# Replacements in a minibinder against an AB hydrolase-1 domain-containing protein

The target is an AB hydrolase-1 domain-containing protein from Phaseoleae.

Target sequence: MATTKKCLSEALNARSEGSGAETVVLAHGYGMDQSIWDKVVPLLVENYRVVRFDWACAGTVKNQGLYHPVKYSSYEAFADDLITLLHEMNLKAVTFVGNSMSGIIGCIASVKSPQLFNTLVLVGSSPRFLNSDDYEGGFHR

Starting binder sequence: SRLERLLERAASVVVLLPGSDVEYTDKEEALERIKKSKPAKAILDAIEEAGLPEAFKRPVPVPKELLRRAARNGKLVVVRAFRP

Predicted complex (target, then binder):
Amino acid sequence: MATTKKCLSEALNARSEGSGAETVVLAHGYGMDQSIWDKVVPLLVENYRVVRFDWACAGTVKNQGLYHPVKYSSYEAFADDLITLLHEMNLKAVTFVGNSMSGIIGCIASVKSPQLFNTLVLVGSSPRFLNSDDYEGGFHR
Amino acid sequence: SRLERLLERAASVVVLLPGSDVEYTDKEEALERIKKSKPAKAILDAIEEAGLPEAFKRPVPVPKELLRRAARNGKLVVVRAFRP
Repeated sequence: MATTKKCLSEALNARSEGSGAETVVLAHGYGMDQSIWDKVVPLLVENYRVVRFDWACAGTVKNQGLYHPVKYSSYEAFADDLITLLHEMNLKAVTFVGNSMSGIIGCIASVKSPQLFNTLVLVGSSPRFLNSDDYEGGFHR
Repeated sequence: SRLERLLERAASVVVLLPGSDVEYTDKEEALERIKKSKPAKAILDAIEEAGLPEAFKRPVPVPKELLRRAARNGKLVVVRAFRP
């Protein structure tokens, strides 16, 4: 058997279930993992390919050393992981569903690689007026 | 319907349209925009059926300029429905 190269989709426990011409990608929120979608996935798999995964910071990620605090000090690193994951799975024009902070990450990823995303569905996210440049210049203290 | 129930109870569901202001969308406008995207409607119906709206009660702010940039890339995005 050929040596299997470690890849991000395997490291982040990516799962693909169901079939269909369109792909739905489900991203869990802060302090969670992909199991929050357990009751949602069965309702979608008849008509869609449904992909879910764990962010590097999730406790369910087997390689706990994968999460490097310096690397993940900004949402851009998580967005880069998402972009890499979608490329590894040969996905384009997905419907991305982001819960909580994953809405921010999804927006960043879609700006960086627009061909990967067709629709963003942000749940548990809200617009905020800029009070200063905190959102564009870094995380608010 | 499930979608109508979700929008009545939701803390937030964000819909982004290219080049639009994302500050507010009334309930009827949100319904019409969501229905134009079959996957978005199916996802939100599934979330309501699964009973997850309460789990999403504490919305995380997303910078308005980031939402506008995401919308400018020509993607159909669901704008959040707010109760006033």

All structures and binding effects described here are computed predictions, not measurements.

## Round 1: Arg33Glu

Arg33Glu, in binder helix 2, is expected to enhance affinity. Neither side chain keeps contact with the target. Binder Ala55 newly meets target Met32, but the contacts offer no direct explanation. This design becomes the baseline.

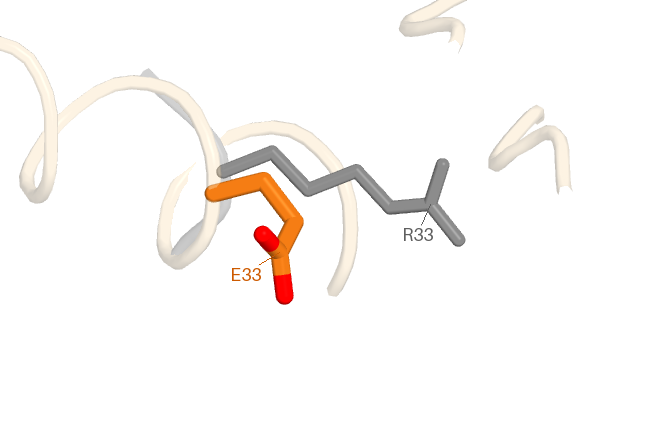
Arg33Glu, with the old side chain gray and the new orange; target residues, blue in other close-ups, are too distant to draw. Here and below, any dashes link polar atoms that lie close in one sampled model; the description keeps to bonds found in a majority of the models.

## Round 2: Val77Leu

With Val77Leu in binder strand 3, predicted affinity is essentially unchanged. Both side chains rest against target Leu120, suggesting that either aliphatic residue serves. The baseline keeps valine.

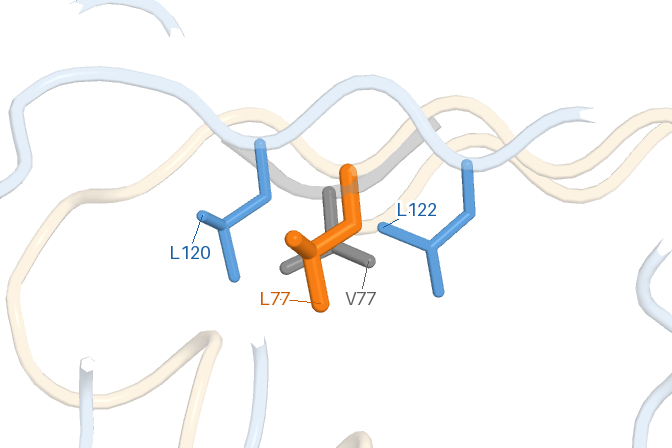
Val77Leu beside target Leu120 and Leu122.

## Round 3: Glu49Phe/Leu76Met

Glu49Phe/Leu76Met, in binder helix 3 and strand 3, brings a predicted loss. Phenylalanine touches target Leu43, as glutamate does. Methionine gives up leucine's contact with target Thr119 and its backbone hydrogen bond to target Leu120. Weaker strand pairing may contribute, but either replacement could be responsible, and neither is kept.

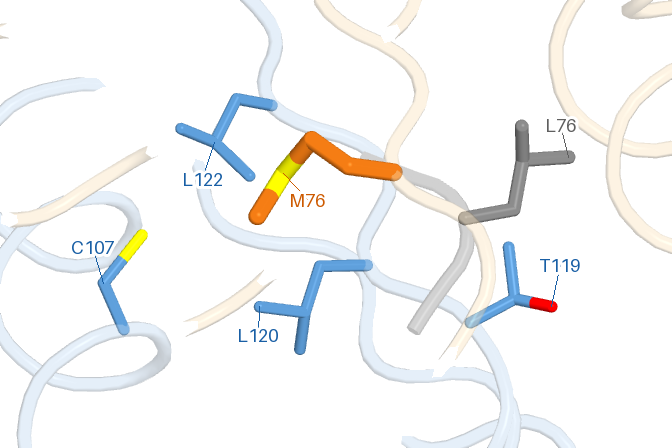
Leu76Met among target Cys107, Thr119, Leu120 and Leu122.

## Round 4: Glu49Tyr

Predicted affinity falls with Glu49Tyr alone. Contact with target Leu43 persists, while neighbouring binder Ala50 loses target Val40, as in round 3. An aromatic ring here may disturb the seating of helix 3 without finding new partners. Glutamate stays.

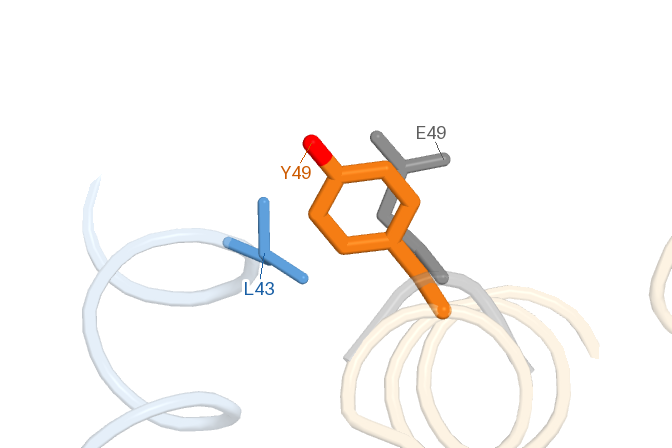
Glu49Tyr beside target Leu43.

## Round 5: Ile43Tyr

Ile43Tyr, in binder helix 3, is predicted to diminish binding greatly. Isoleucine nestles among target Val24, Leu44, Thr95, Val97 and Val121. Tyrosine keeps Val97 and Val121 but trades the others for target Leu26, Trp37, Val40 and Val123, while binder Leu44 and Ala50 lose contacts. The long, polar-tipped ring probably fits this hydrophobic patch poorly. Isoleucine is retained.

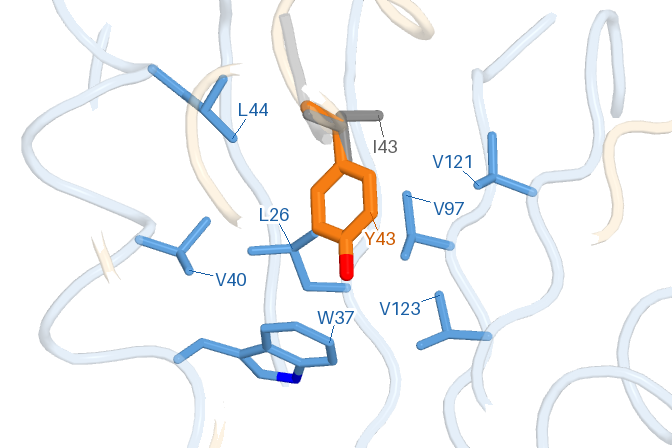
Ile43Tyr among target Leu26, Trp37, Val40, Leu44, Val97, Val121 and Val123.

## Round 6: Val60Leu

Val60Leu, in binder strand 2, is expected to reduce affinity. Leucine preserves the contacts with target Ser100 and Met101 and the backbone hydrogen bonds to target Gly124 and Ser126, and also reaches target Ile104. These contacts do not explain the loss; perhaps beta-branched valine better supports the strand. The baseline stands.

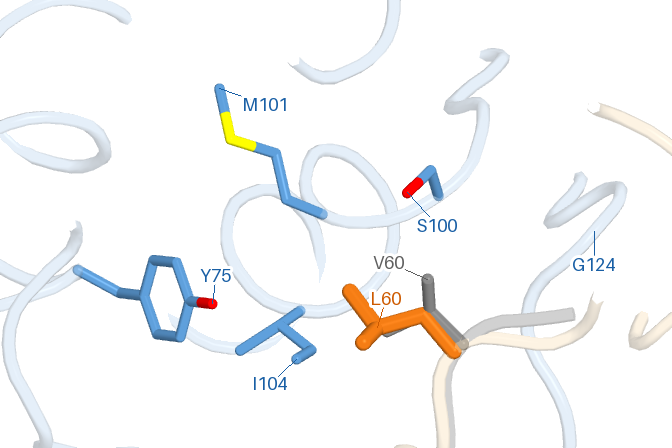
Val60Leu near target Ser100, Met101, Ile104 and Gly124.

## Round 7: Pro63Tyr/Val79Ile

Predicted affinity decreases with Pro63Tyr/Val79Ile, in binder strands 2 and 3. Tyrosine reaches target Arg128, Leu130 and Gly138, where proline has no lasting partner. Isoleucine forms backbone hydrogen bonds to target Leu122 and Gly124 but loses valine's packing against target Leu122, Ser125 and Pro127, suggesting shifted strand pairing. The two effects cannot be separated, and both replacements are dropped.

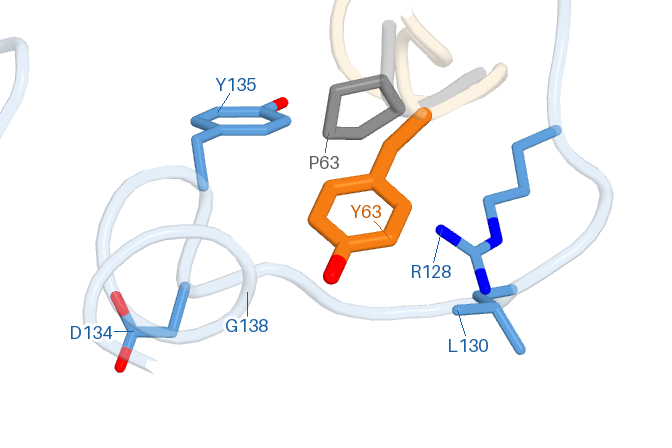
Pro63Tyr near target Arg128, Leu130, Tyr135 and Gly138.

## Round 8: Val79Thr

Val79Thr, in binder strand 3, gives a predicted loss. Threonine resembles valine in shape, yet holds none of its contacts with target Leu122, Ser125 and Pro127. A hydroxyl is costly to bury without a hydrogen-bond partner, which may be the reason. Valine remains.

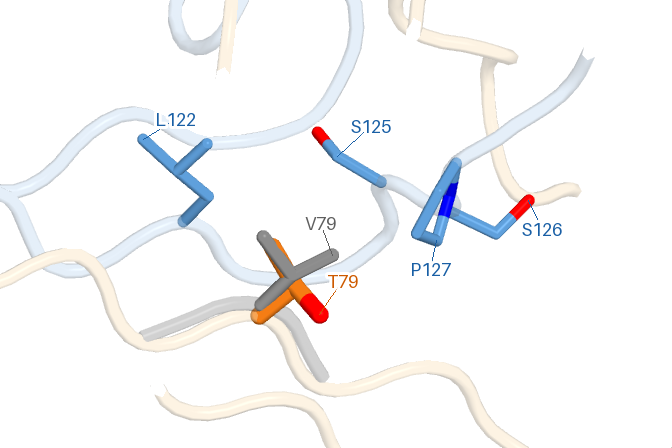
Val79Thr beside target Leu122, Ser125, Ser126 and Pro127.

## Round 9: Pro59Glu/Leu67Phe

Pro59Glu/Leu67Phe, in a binder loop and helix 5, leaves predicted affinity about level. Glutamate hydrogen-bonds to target Ser126 but loses proline's contact with target Ser125. Phenylalanine keeps leucine's contact with target Pro127 and adds target Cys107 and Leu122. The replacements may each be neutral or may cancel; neither is adopted.

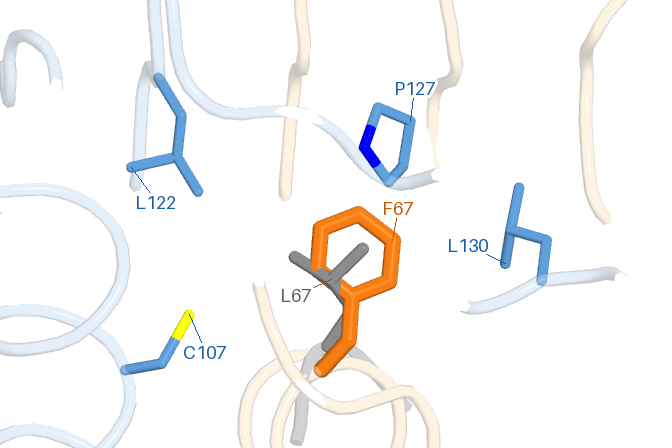
Leu67Phe among target Cys107, Leu122, Pro127 and Leu130.

## Round 10: Ala42Glu

Predicted affinity hardly moves with Ala42Glu in binder helix 3. Glutamate adds a hydrogen bond to target Tyr48, which alanine already touches, while binder Ile43 loses target Val121. The new bond may merely replace one with water. The baseline keeps alanine.

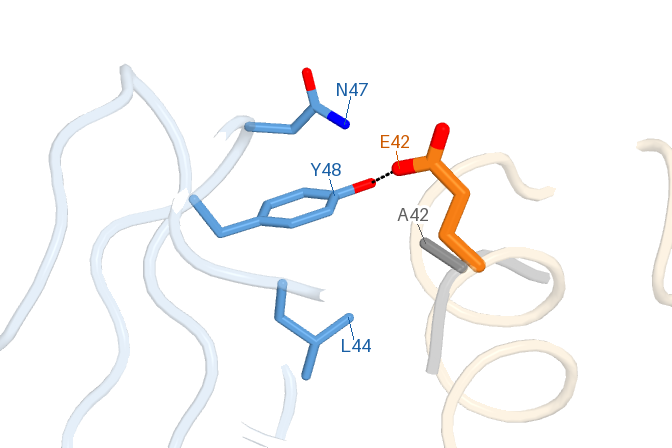
Ala42Glu near target Leu44, Asn47 and Tyr48.

## Round 11: Leu31Lys/Lys75Ala

Leu31Lys/Lys75Ala is predicted to boost binding. Binder position 31, in helix 2, has no lasting target contact before or after. At binder loop position 75, lysine touches target Asn118, whereas alanine lies against target Leu120. Binder Leu76 gains a backbone hydrogen bond to target Asn118, and binder Asn73 bonds to the backbone of target Val111. A smaller side chain may let the strand pairing extend, though neither replacement is tested alone. Both enter the baseline.

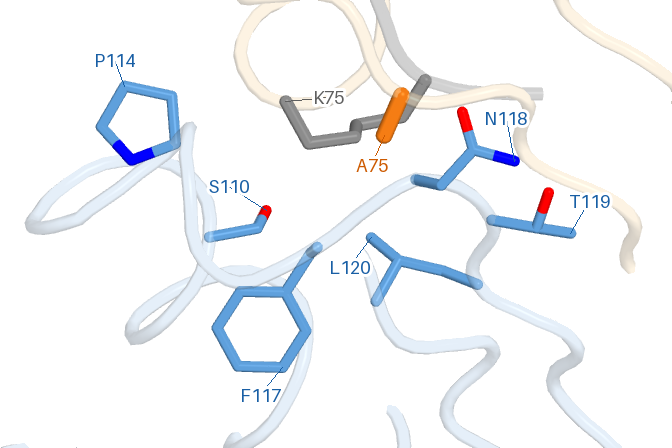
Lys75Ala near target Pro114, Phe117, Asn118 and Leu120.

## Round 12: Ala70Val

Ala70Val, in binder helix 5, is expected to leave affinity much the same. Valine adds target Ser110 and Leu120 to alanine's contact with target Cys107. However, binder Ala75 loses target Leu120 and binder Leu66 loses target Ile108, so the bulk seems only to redistribute packing. Alanine stays.

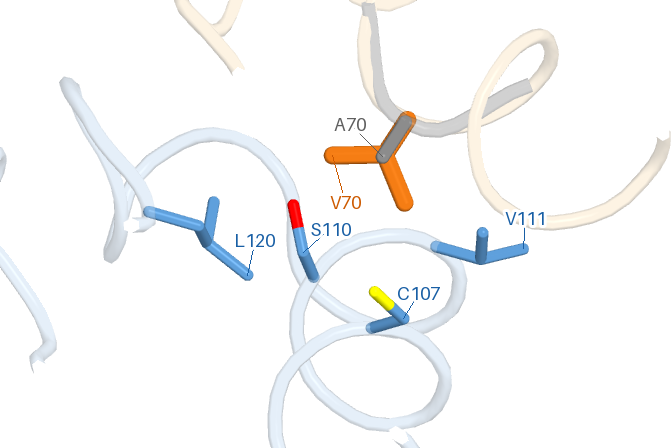
Ala70Val among target Cys107, Ser110, Val111 and Leu120.

## Round 13: Val77Lys

Predicted affinity falls sharply with Val77Lys in binder strand 3. Valine only grazes target Leu120 and Leu122, and lysine holds no contact. The binder adopts a different pose, its Ser12 and Val14 now pairing with the backbone of target Gly124 and Leu122. Since leucine is tolerated here, charge in nonpolar surroundings is the likely problem. The baseline is unchanged.

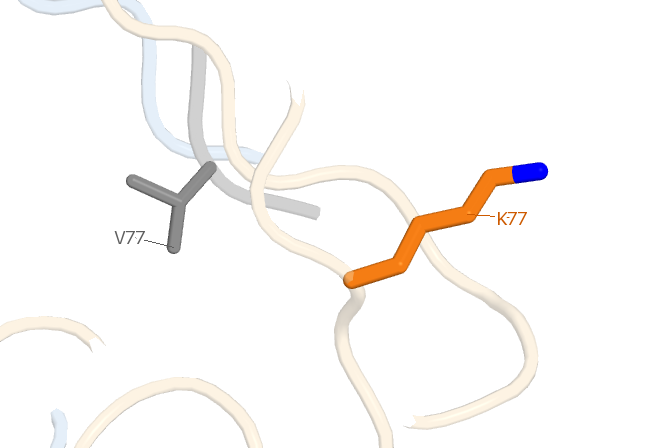
Val77Lys, with the old binder laid onto the new pose and no target residue near enough to draw.

## Round 14: Arg80Ile

With Arg80Ile in binder strand 3, predicted affinity rises. Backbone hydrogen bonds to target Leu122 and Gly124 persist, and another forms to target Ser125, which binder Pro59 and Val79 now also touch. Beta-branched isoleucine plausibly steadies the extended backbone that pairing requires. It joins the baseline.

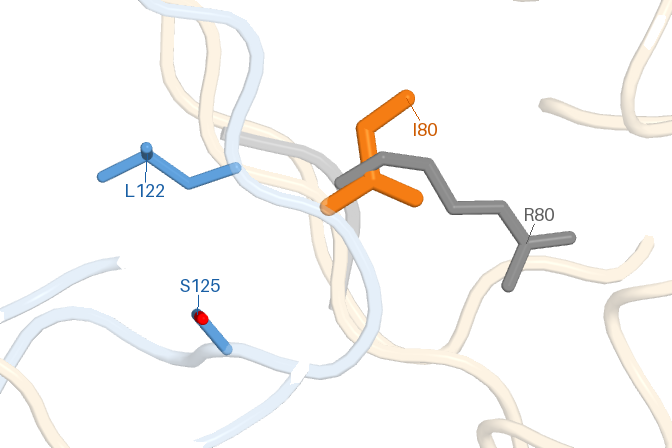
Arg80Ile beside target Leu122 and Ser125.

## Round 15: Lys64Glu

Lys64Glu, in binder helix 5, makes little difference to predicted affinity. Both residues share a backbone hydrogen bond with target Arg128 and lean on target Phe129, interactions that appear indifferent to the sign of the charge. Lysine is retained.

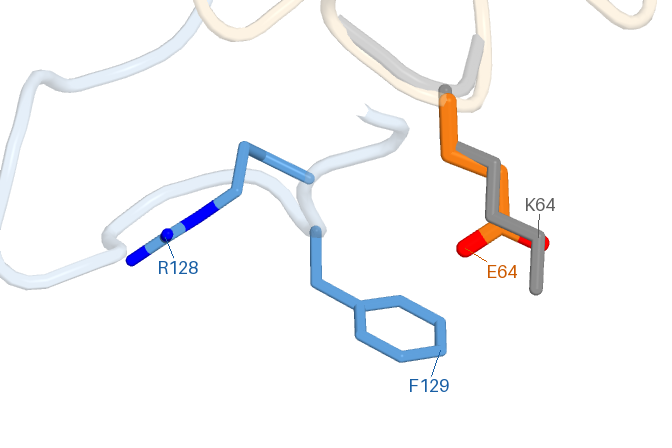
Lys64Glu beside target Arg128 and Phe129.

## Round 16: Ala40Tyr

A predicted loss follows Ala40Tyr in binder helix 3. Alanine just brushes target Val121; tyrosine reaches target Thr119, but binder Ile43 and Leu44 both lose target Val121. The ring may wedge the helix away from its hydrophobic seat. The replacement is discarded.

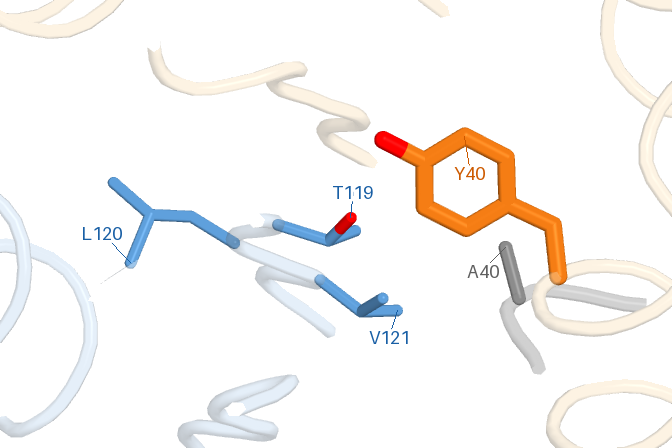
Ala40Tyr near target Thr119, Leu120 and Val121.

## Round 17: Val62Glu

Predicted affinity holds roughly steady with Val62Glu in binder strand 2. Valine's contact with target Ile104 and its backbone hydrogen bonds to target Ser126 and Arg128 give way to contact with target Pro127. Binder Lys57 gains a hydrogen bond to target Ser125, but the contacts do not readily explain such tolerance. Valine stays.

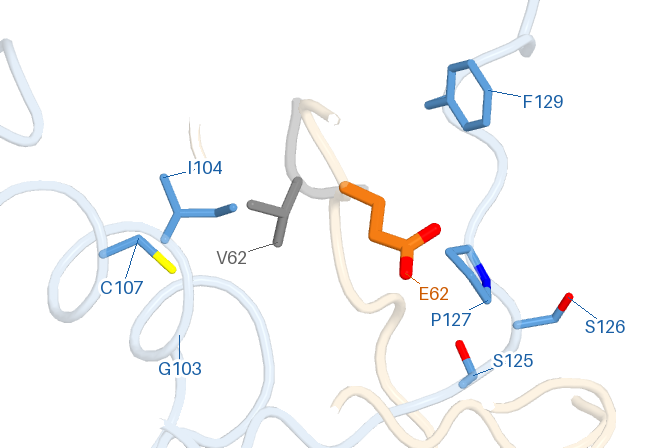
Val62Glu among target Ile104, Ser125, Ser126, Pro127 and Phe129.

## Round 18: Lys38Ser

Lys38Ser, in binder helix 3, yields no clear predicted gain or loss. Lysine skims target Tyr48, whereas serine hydrogen-bonds to it through the backbone. Binder Leu52 meanwhile loses target Trp37, so small changes may offset each other. The replacement is not carried forward.

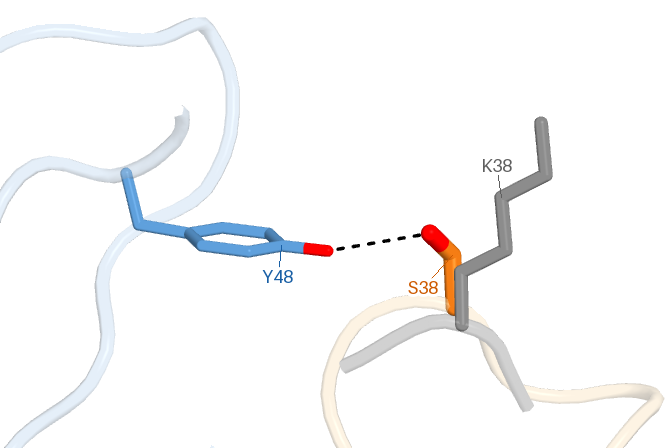
Lys38Ser beside target Tyr48.

## The resulting design

The best design is the baseline from round 14, Leu31Lys/Arg33Glu/Lys75Ala/Arg80Ile, with a large predicted gain over the start and a confidently modelled interface.

Final binder sequence: SRLERLLERAASVVVLLPGSDVEYTDKEEAKEEIKKSKPAKAILDAIEEAGLPEAFKRPVPVPKELLRRAARNGALVVVIAFRP

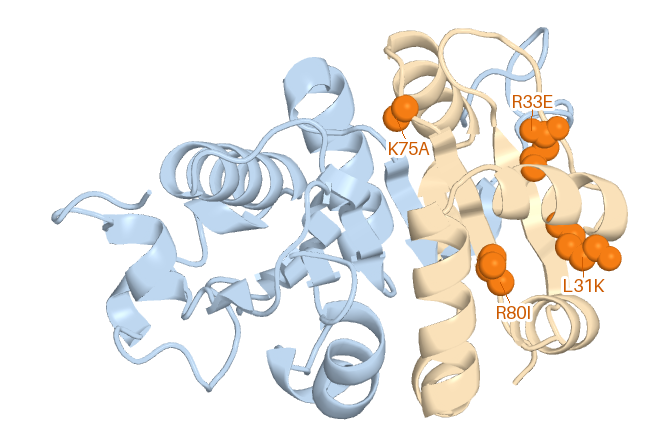
The final complex, with the target pale blue, the binder pale orange and side chains that differ from the start as orange spheres.

## What the target wants from a binder

The predictions favor backbone pairing along the target from Asn118 to Arg128, supplied by binder Leu76, Val78, Ile80 and Ala81, together with Val60, Val62 and Lys64. They prefer valine at binder positions 60 and 79, isoleucine over arginine at 80, and an aliphatic side chain at 77. Lysine at 77 is strongly disfavored; threonine at 79 and leucine at 60 are also best avoided.

They also favor a closely seated helix 3, with binder Ile43 against target Val24, Leu44, Val97 and Val121. Nearby, binder Ile47, Leu52 and Phe56 cover target Trp37. Tyrosine at binder position 40, 49 or especially 43 lowers predicted affinity.

Binder helix 5 adds packing, with its Leu66 on target Cys107 and Ile108, but extra bulk in that helix shows no predicted benefit. Binder Glu33 is favored for unclear reasons, and Lys31 and Ala75 as a pair. Overall, the predictions favor side chains that preserve strand pairing and snug hydrophobic packing over those that simply reach more of the target.